A tryptophan on a helix of coenzyme PQQ synthesis protein D (PqqD), from Synechococcales, marked the site studied here, which also took in a neighbouring β-strand. The binder was a 119-residue nanobody, numbered sequentially rather than by an antibody scheme. All structures were modelled, and every verdict on binding is a prediction drawn from them, not a measurement.

Target sequence: MSFQRLMTSSTKRFKQHHHAVCTELDGEVALFQSKTCDYLVLNETGSAIWKVLKAQPTLPEICKHLQDEYEVAPDECKLSVEAWLEAALEKNVIVVVDD

Starting nanobody: QVQLVESGGGLVQPGGSLRLSCAASGSLDRILEIGWYRQAPGEQRESVASMVTIDMLYYADSVKGRFTISRDNAKNTVALQMNSLKPEDTAVYYCHAEQLVGEEVVDYWGQGTQVTVSS

The predicted pose of the binder on its target:
Amino acid sequence: MSFQRLMTSSTKRFKQHHHAVCTELDGEVALFQSKTCDYLVLNETGSAIWKVLKAQPTLPEICKHLQDEYEVAPDECKLSVEAWLEAALEKNVIVVVDD
Amino acid sequence: QVQLVESGGGLVQPGGSLRLSCAASGSLDRILEIGWYRQAPGEQRESVASMVTIDMLYYADSVKGRFTISRDNAKNTVALQMNSLKPEDTAVYYCHAEQLVGEEVVDYWGQGTQVTVSS
Repeated sequence: MSFQRLMTSSTKRFKQHHHAVCTELDGEVALFQSKTCDYLVLNETGSAIWKVLKAQPTLPEICKHLQDEYEVAPDECKLSVEAWLEAALEKNVIVVVDD
Repeated sequence: QVQLVESGGGLVQPGGSLRLSCAASGSLDRILEIGWYRQAPGEQRESVASMVTIDMLYYADSVKGRFTISRDNAKNTVALQMNSLKPEDTAVYYCHAEQLVGEEVVDYWGQGTQVTVSS
């Protein structure tokens, strides 16, 4: 079974899906995708990624934001953000911005 | 190859708690997702909770607020803390992982551990 991922380009921009309903408590975001009924809980780092998506950033821009706000190694940051974006796309809580 | 071994199942009264553990071994690079499924007699196997990434957790609506998935400090071990257990949680619980091998996703399953919530 073939598996396809978004990792063919680092210039793509991402934004929050308009059907992903967000609730925040104590800095942690919970998401409910109203069409699929998936329920997701984001830890502090995952919530930070979610929030920066309002600026429709690229992957490098997300990583820069996280490195500016948190003590994360650059290579670990890139891998974590890539995995997060792929998971968020699969769960239909974010979308790629069309150019 | 990935091997998954569950532990921690058992019999508990309603309102009680159990902690399941899943130890993963073998070739563990490129694990995409790891988590828990359950299957009650006569029902389809359903996803309960998973680490979609270390920063993003999924929970089935029926367990949200009661179950917590986490990674143990020993690494390669994923736990499911189950609180406020109900008879409806009675099922065989399976650890499940997805690994990217080449361009294909390969699924791995543990043998399952029985959880019974009953007076």

In the starting model, the binder's CDR2 ran along the target's strand, forming backbone hydrogen bonds to Tyr39, Val41 and Asn43. Binder Met56 lay against the target's Trp84, Leu40, Leu42, Ala87 and Ala88. Each design was compared with the parent sequence, the best found up to that point.

## Design 1

I54T and L100I altered binder Ile54, which grazed the target's Asn43, and Leu100, which had no lasting contact. Predicted binding was weaker than the parent's. The variant had no reliable pose, and the sparse original contacts offered no explanation.

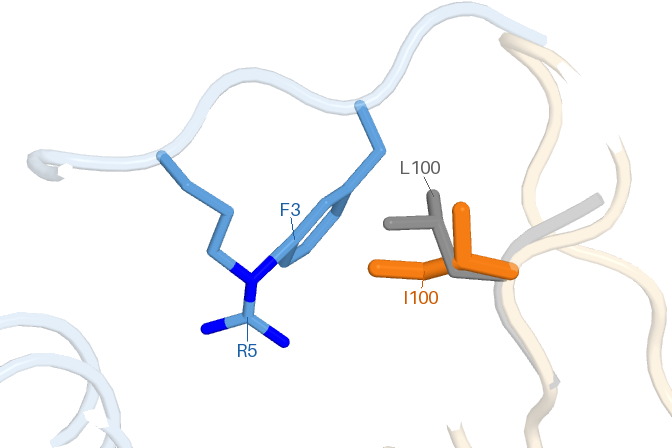
L100I laid onto the parent's pose near target Phe3 and Arg5, with the old side chain gray, the new one orange and target residues blue. Each close-up shows one of several predicted models, with close polar atoms joined by dashes; a bond that most other predictions lack is treated as absent in the text.

## Design 2

E103T replaced a CDR3 glutamate that made no steady contact with the target. The variant seemed, in the model, to bind far less strongly than the parent. It could not be placed with confidence, for reasons the contacts did not reveal.

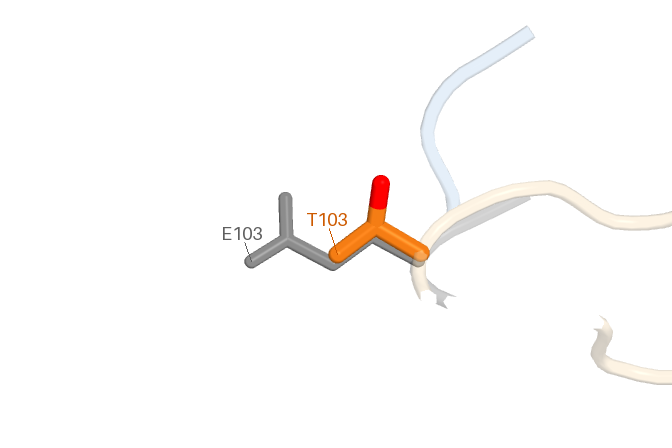
E103T laid onto the parent's pose, with no target residue near enough to draw.

## Design 3

E33R reversed the charge of a CDR1 residue that did not consistently touch the target. It made for a much worse predicted binder. No dependable pose emerged to show why, and the starting sequence remained the parent.

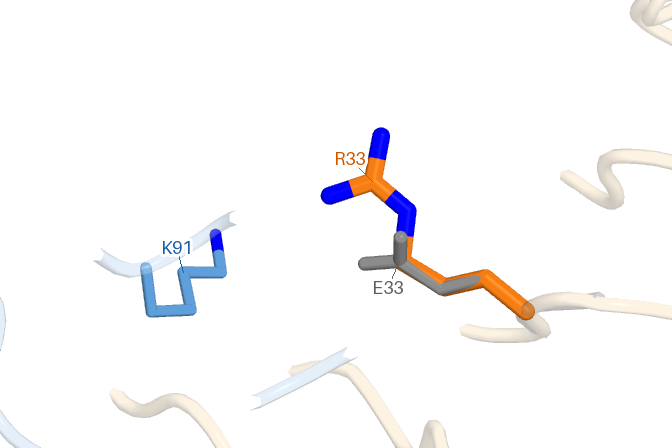
E33R laid onto the parent's pose beside target Lys91.

## Design 4

D55T and Y59F changed both ends of the paired stretch of CDR2. Binder Asp55 had hydrogen-bonded to the target's Asn43 and touched Thr45, while Tyr59 had bonded to the target's Tyr39 backbone and rested on Tyr39 and Val41. Predicted affinity increased, and both edits were carried forward.

In a shifted pose, Thr55 kept the backbone bond to Asn43 and nestled against the target's Thr45, Gly46, Ile49 and Trp84, whereas Phe59 only brushed target Glu28. A small, uncharged residue may have suited this partly hydrophobic niche better than aspartate, although neither edit was tested alone.

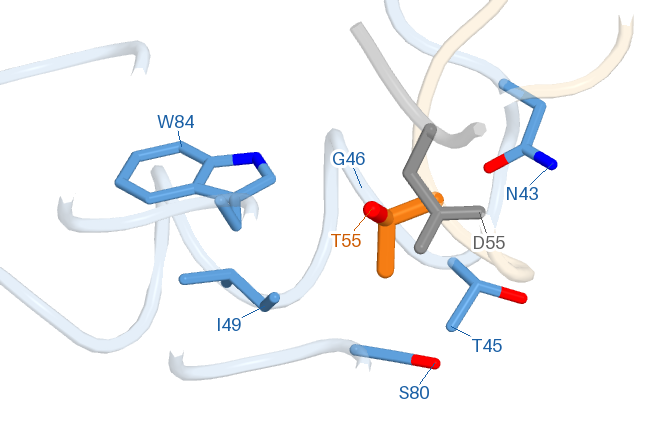
D55T among target Asn43, Thr45, Gly46, Ile49, Ser80 and Trp84.

## Design 5

I31L and V105T edited binder Ile31, which had no regular contact, and Val105, which skimmed the target's Met1. Against the parent, computed binding was stronger, and both edits were kept. Neither new residue touched the target steadily, leaving the gain unexplained.

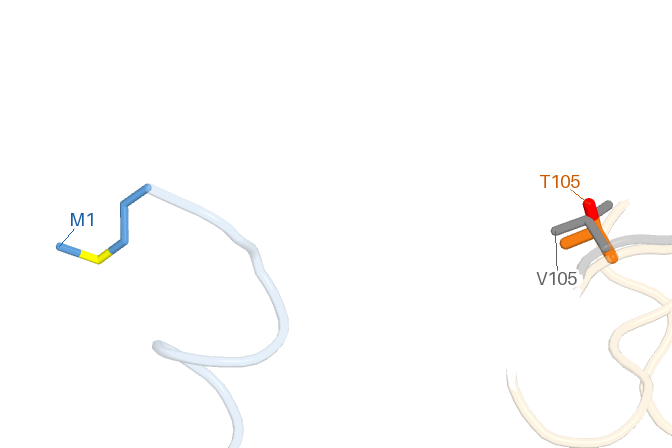
V105T near target Met1.

## Design 6

E33R returned, now with L57M. Binder Glu33 still lacked a stable contact, while Leu57 lay on the target's Val41 and bonded to its backbone. The variant was predicted to bind more strongly, and it became the parent sequence.

Met57 preserved those contacts, and Arg33 formed a salt bridge with target Glu90. The pose moved, bringing binder Leu32 onto the target's Ala83, and Val52 onto Ala83 and Ala87. The charge pairing plausibly helped, but since E33R alone had fared badly, any benefit apparently depended on L57M or the intervening edits.

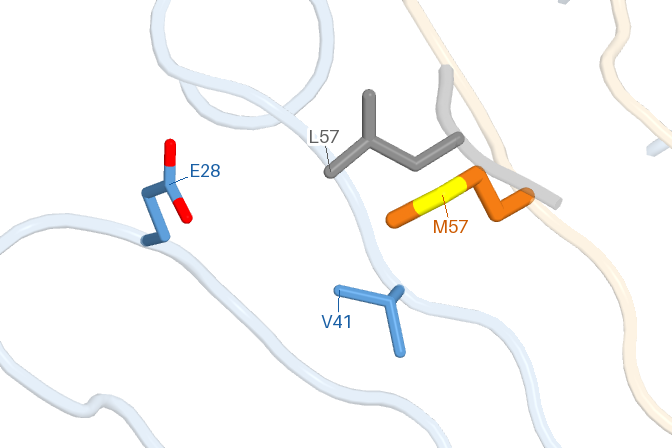
L57M beside target Val41 and Glu28.

## Design 7

T53L and M56F enlarged binder Thr53, in light contact with the target's Ser80 and Ala83, and Met56, seated among its Leu40, Leu42, Trp84 and Ala87. The pair made for a far worse binder in the prediction, with no credible pose. A rigid ring may not have fitted where flexible methionine did, though Leu53 could also have been responsible.

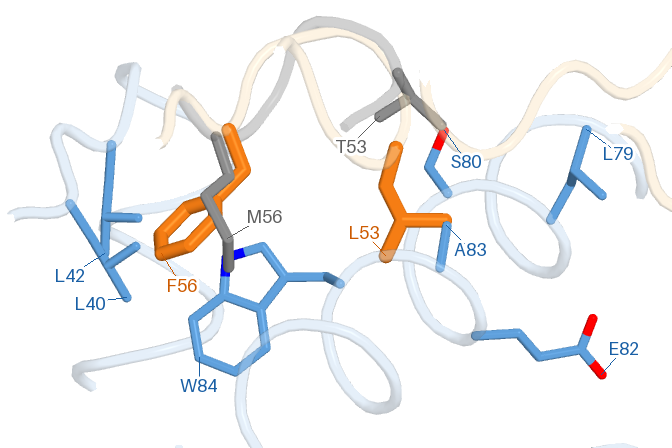
M56F and T53L laid onto the parent's pose, near target Leu40, Leu42, Ser80, Ala83 and Trp84.

## Design 8

V52I and Y58W added bulk to CDR2. Binder Val52 had covered the target's Ala83 and Ala87, and Tyr58 had hydrogen-bonded to its Asp38 while lying against Leu40 and Lys91. Expected affinity held, and the parent was retained. Ile52 covered the same alanines, and Trp58 kept the Asp38 bond and Lys91 contact but lost Leu40. The extra bulk apparently found nothing more to grip.

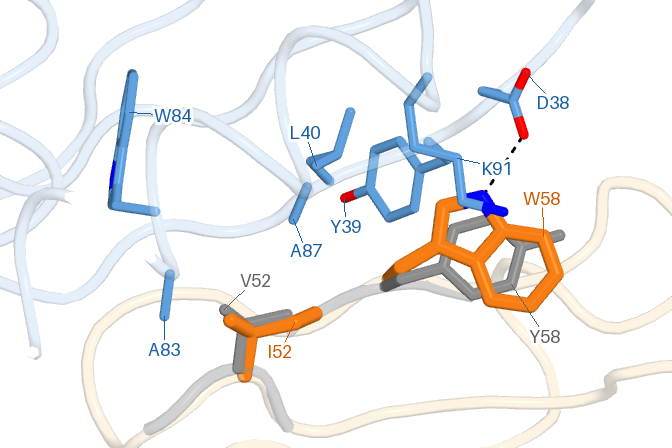
Y58W and V52I with target Asp38, Leu40, Lys91, Ala83 and Ala87.

## Design 9

T55D and M57L restored two starting residues. Binder Thr55 and Met57 had made backbone bonds to the target's Asn43 and Val41, and touched Thr45 and Val41, respectively. Relative to the parent, predicted binding was far weaker, and the pose was uncertain. Residues tolerated at the start perhaps no longer suited the shifted interface.

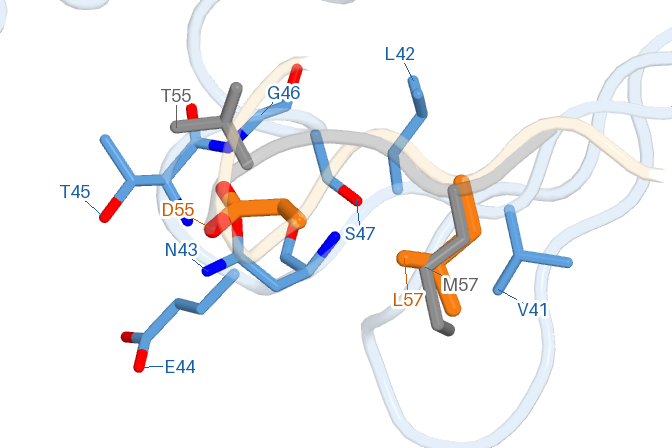
T55D and M57L laid onto the parent's pose along target Val41 to Ser47.

## Design 10

Y58H shrank the binder ring that met the target's Asp38, Leu40 and Lys91. The variant appeared in the model to bind less strongly than the parent. His58 kept all these partners and the Asp38 hydrogen bond, so the contacts did not explain the loss. Its smaller, more polar ring may have covered the surface less well than tyrosine or tryptophan.

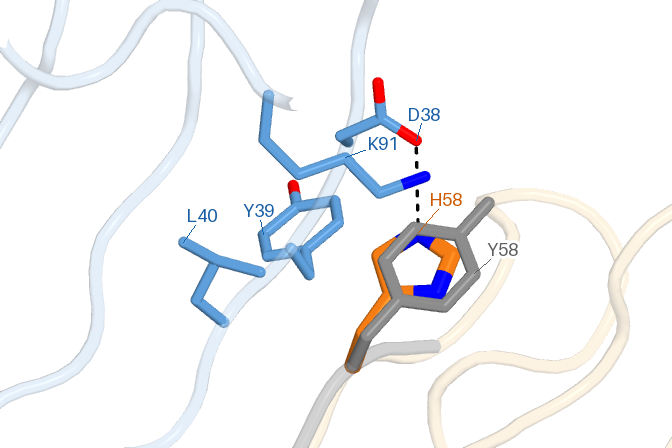
Y58H with target Asp38, Tyr39, Leu40 and Lys91.

## Design 11

T55L and Y58D replaced binder Thr55, beside the target's Asn43 and Thr45, and Tyr58, the partner of its Asp38. They made for a much poorer predicted binder that lacked a trustworthy pose. Leucine may have crowded the niche, and aspartate would have set a negative charge beside Asp38.

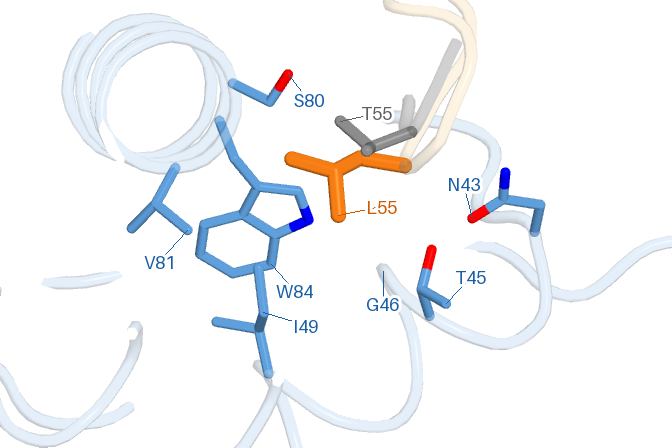
T55L among target Asn43, Thr45, Gly46, Ile49 and Trp84.

## Design 12

V52I alone lengthened the binder residue over the target's Ala83 and Ala87. Computed affinity stayed about level, and the edit was not adopted. Ile52 met the same alanines, suggesting that valine already covered this patch adequately.

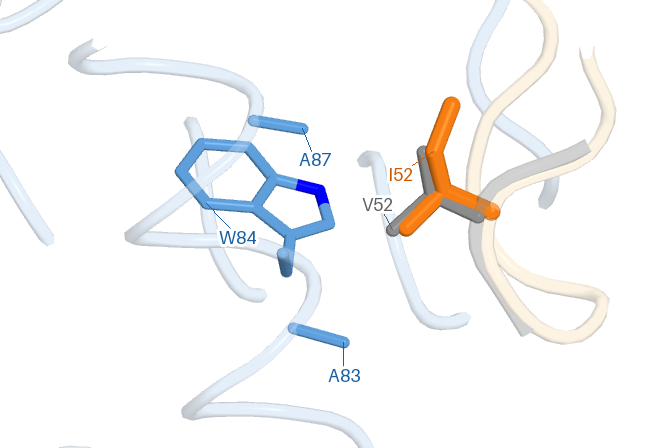
V52I against target Ala83, Trp84 and Ala87.

## Design 13

T55N and F59D altered binder Thr55, bonded to the target's Asn43, and Phe59, which in this parent bonded to the target's Tyr39 backbone and lay on Tyr39 and Val41. Compared with the parent, modelled binding was far weaker, with no settled pose. Losing the aromatic cover over the strand may have contributed, as may the more polar Asn55.

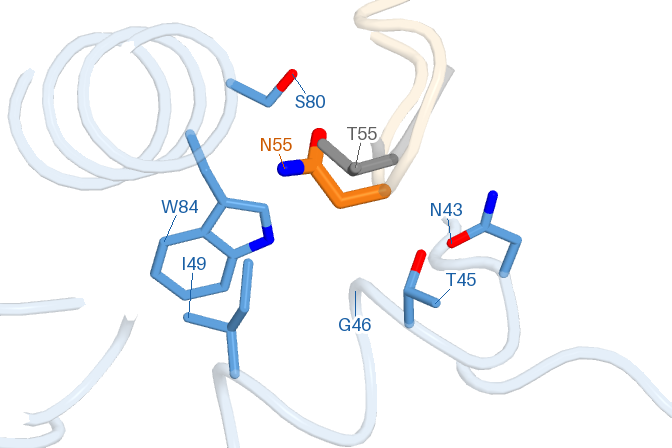
T55N near target Asn43, Thr45, Gly46 and Trp84.

## Design 14

T55I alone changed the binder threonine beside the target's Asn43 and Thr45. The variant was predicted to bind far less strongly and could not be positioned reliably. Isoleucine keeps threonine's branching but swaps its hydroxyl for an ethyl group, so added size or lost polarity was the probable cause.

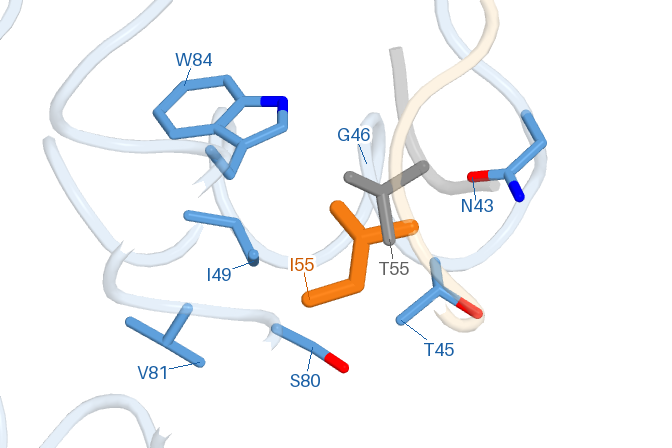
T55I among target Asn43, Thr45, Gly46, Ile49 and Trp84.

## Design 15

T53N replaced the binder threonine that just reached the target's Ser80 and Ala83. It made for a worse predicted binder. Asn53 did gain a hydrogen bond to Ser80, but this may not have repaid the cost of stripping water from its amide.

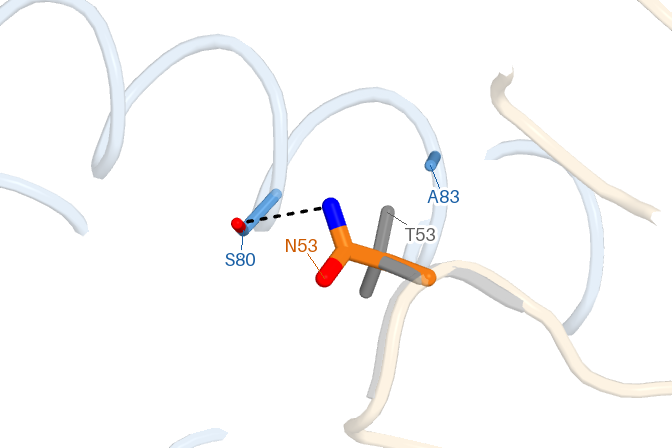
T53N beside target Ser80 and Ala83.

## Design 16

T55K and Y58F edited binder Thr55, next to the target's Asn43 and Thr45, and Tyr58, hydrogen-bonded to its Asp38. Predicted affinity fell sharply, and no convincing pose remained. Lysine was perhaps too long for the niche, and phenylalanine lacked a side-chain donor for Asp38; the two effects could not be separated.

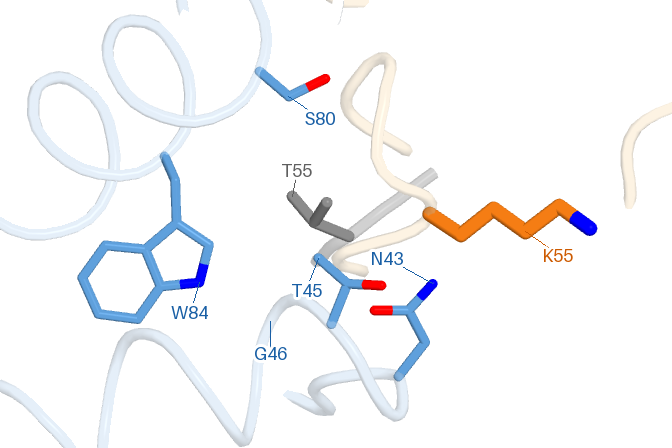
T55K laid onto the parent's pose near target Asn43, Thr45, Gly46 and Trp84.

## Design 17

E98R reversed the charge of a CDR3 glutamate lying close to the target's like-charged Glu86. Against the parent, predicted binding was stronger, and the edit was carried forward.

Arg98 formed salt bridges with the target's Glu86 and Glu90. Binder Arg33 also reached target Glu86 and Ala87, and Leu100 settled on target Leu79. Turning repulsion into attraction along this acidic helix face was the likely reason for the gain.

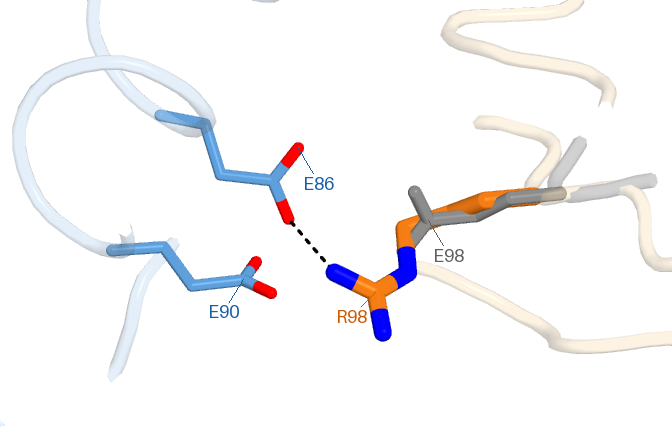
E98R with target Glu86 and Glu90.

## Design 18

T55S and F59K replaced binder Thr55, now touching the target's Gly46, and Phe59; their backbones bonded to target Asn43 and Tyr39, respectively. The variant seemed, by computation, to bind far less strongly, and its pose was unresolved. Losing either threonine's methyl group or the aromatic ring may have loosened the strand pairing.

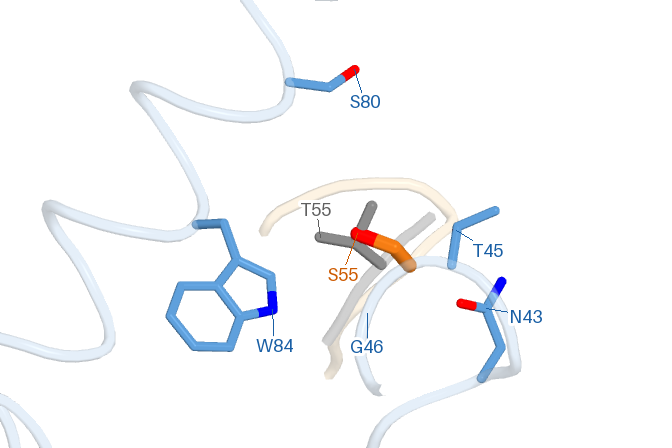
T55S near target Asn43, Thr45, Gly46 and Trp84.

## Design 19

T55L and F59N changed the same binder residues, paired with the target's Asn43 and Tyr39. The result was a much worse predicted binder with no secure pose. This was consistent with limited room at position 55, though Asn59 may have shared the blame.

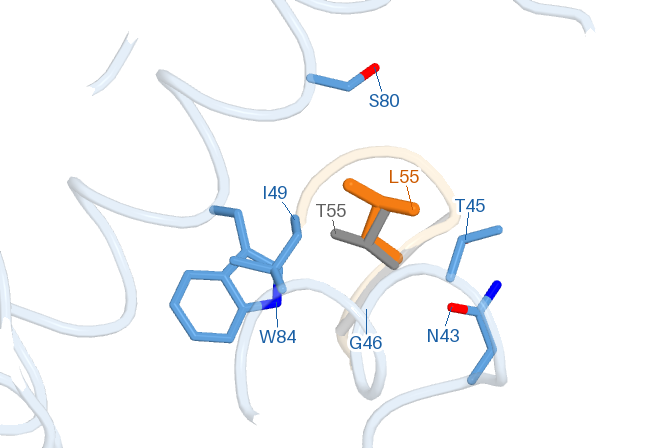
T55L among target Asn43, Thr45, Gly46, Ile49 and Trp84.

## The resulting interface

Design 17 was the best overall, carrying I31L, E33R, D55T, L57M, Y59F, E98R and V105T. It had a confidently modelled interface and was predicted to bind far better than the starting nanobody.

Final sequence: QVQLVESGGGLVQPGGSLRLSCAASGSLDRLLRIGWYRQAPGEQRESVASMVTITMMYFADSVKGRFTISRDNAKNTVALQMNSLKPEDTAVYYCHARQLVGEETVDYWGQGTQVTVSS

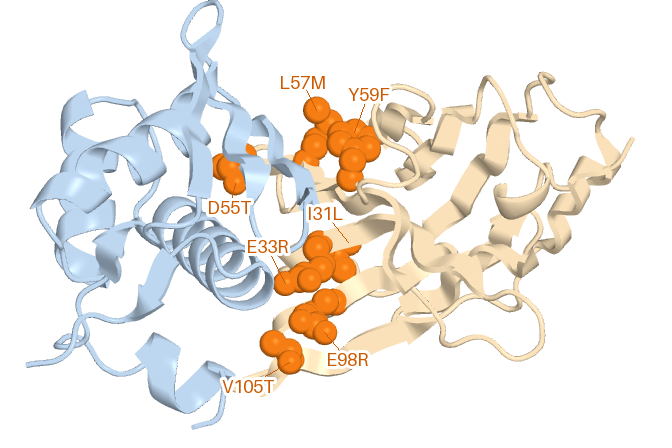
The final complex, with the target pale blue, the binder pale orange and side chains that differ from the start as orange spheres.

The predictions favored a CDR2 that paired through binder residues 55, 57 and 59 with the target's Asn43, Val41 and Tyr39. Threonine was preferred at 55, where every later replacement fared badly, though only isoleucine was tested alone. Methionine at 56 fitted against the target's Trp84, with another at 57 over Val41. Position 58 favored a large aromatic able to hydrogen-bond to target Asp38, and 59 an aromatic ring. On the target's helix, valine or isoleucine at binder position 52 sufficed for Ala83 and Ala87, while arginines at 98 and, in the right background, 33 complemented Glu86 and Glu90.

The models argued against an acidic residue facing those glutamates, asparagine at 53, histidine at 58 and threonine at 103, even though that position initially made no steady contact. Less certainly, because the edits came in pairs, they disfavored phenylalanine at 56 and polar or charged residues at 59.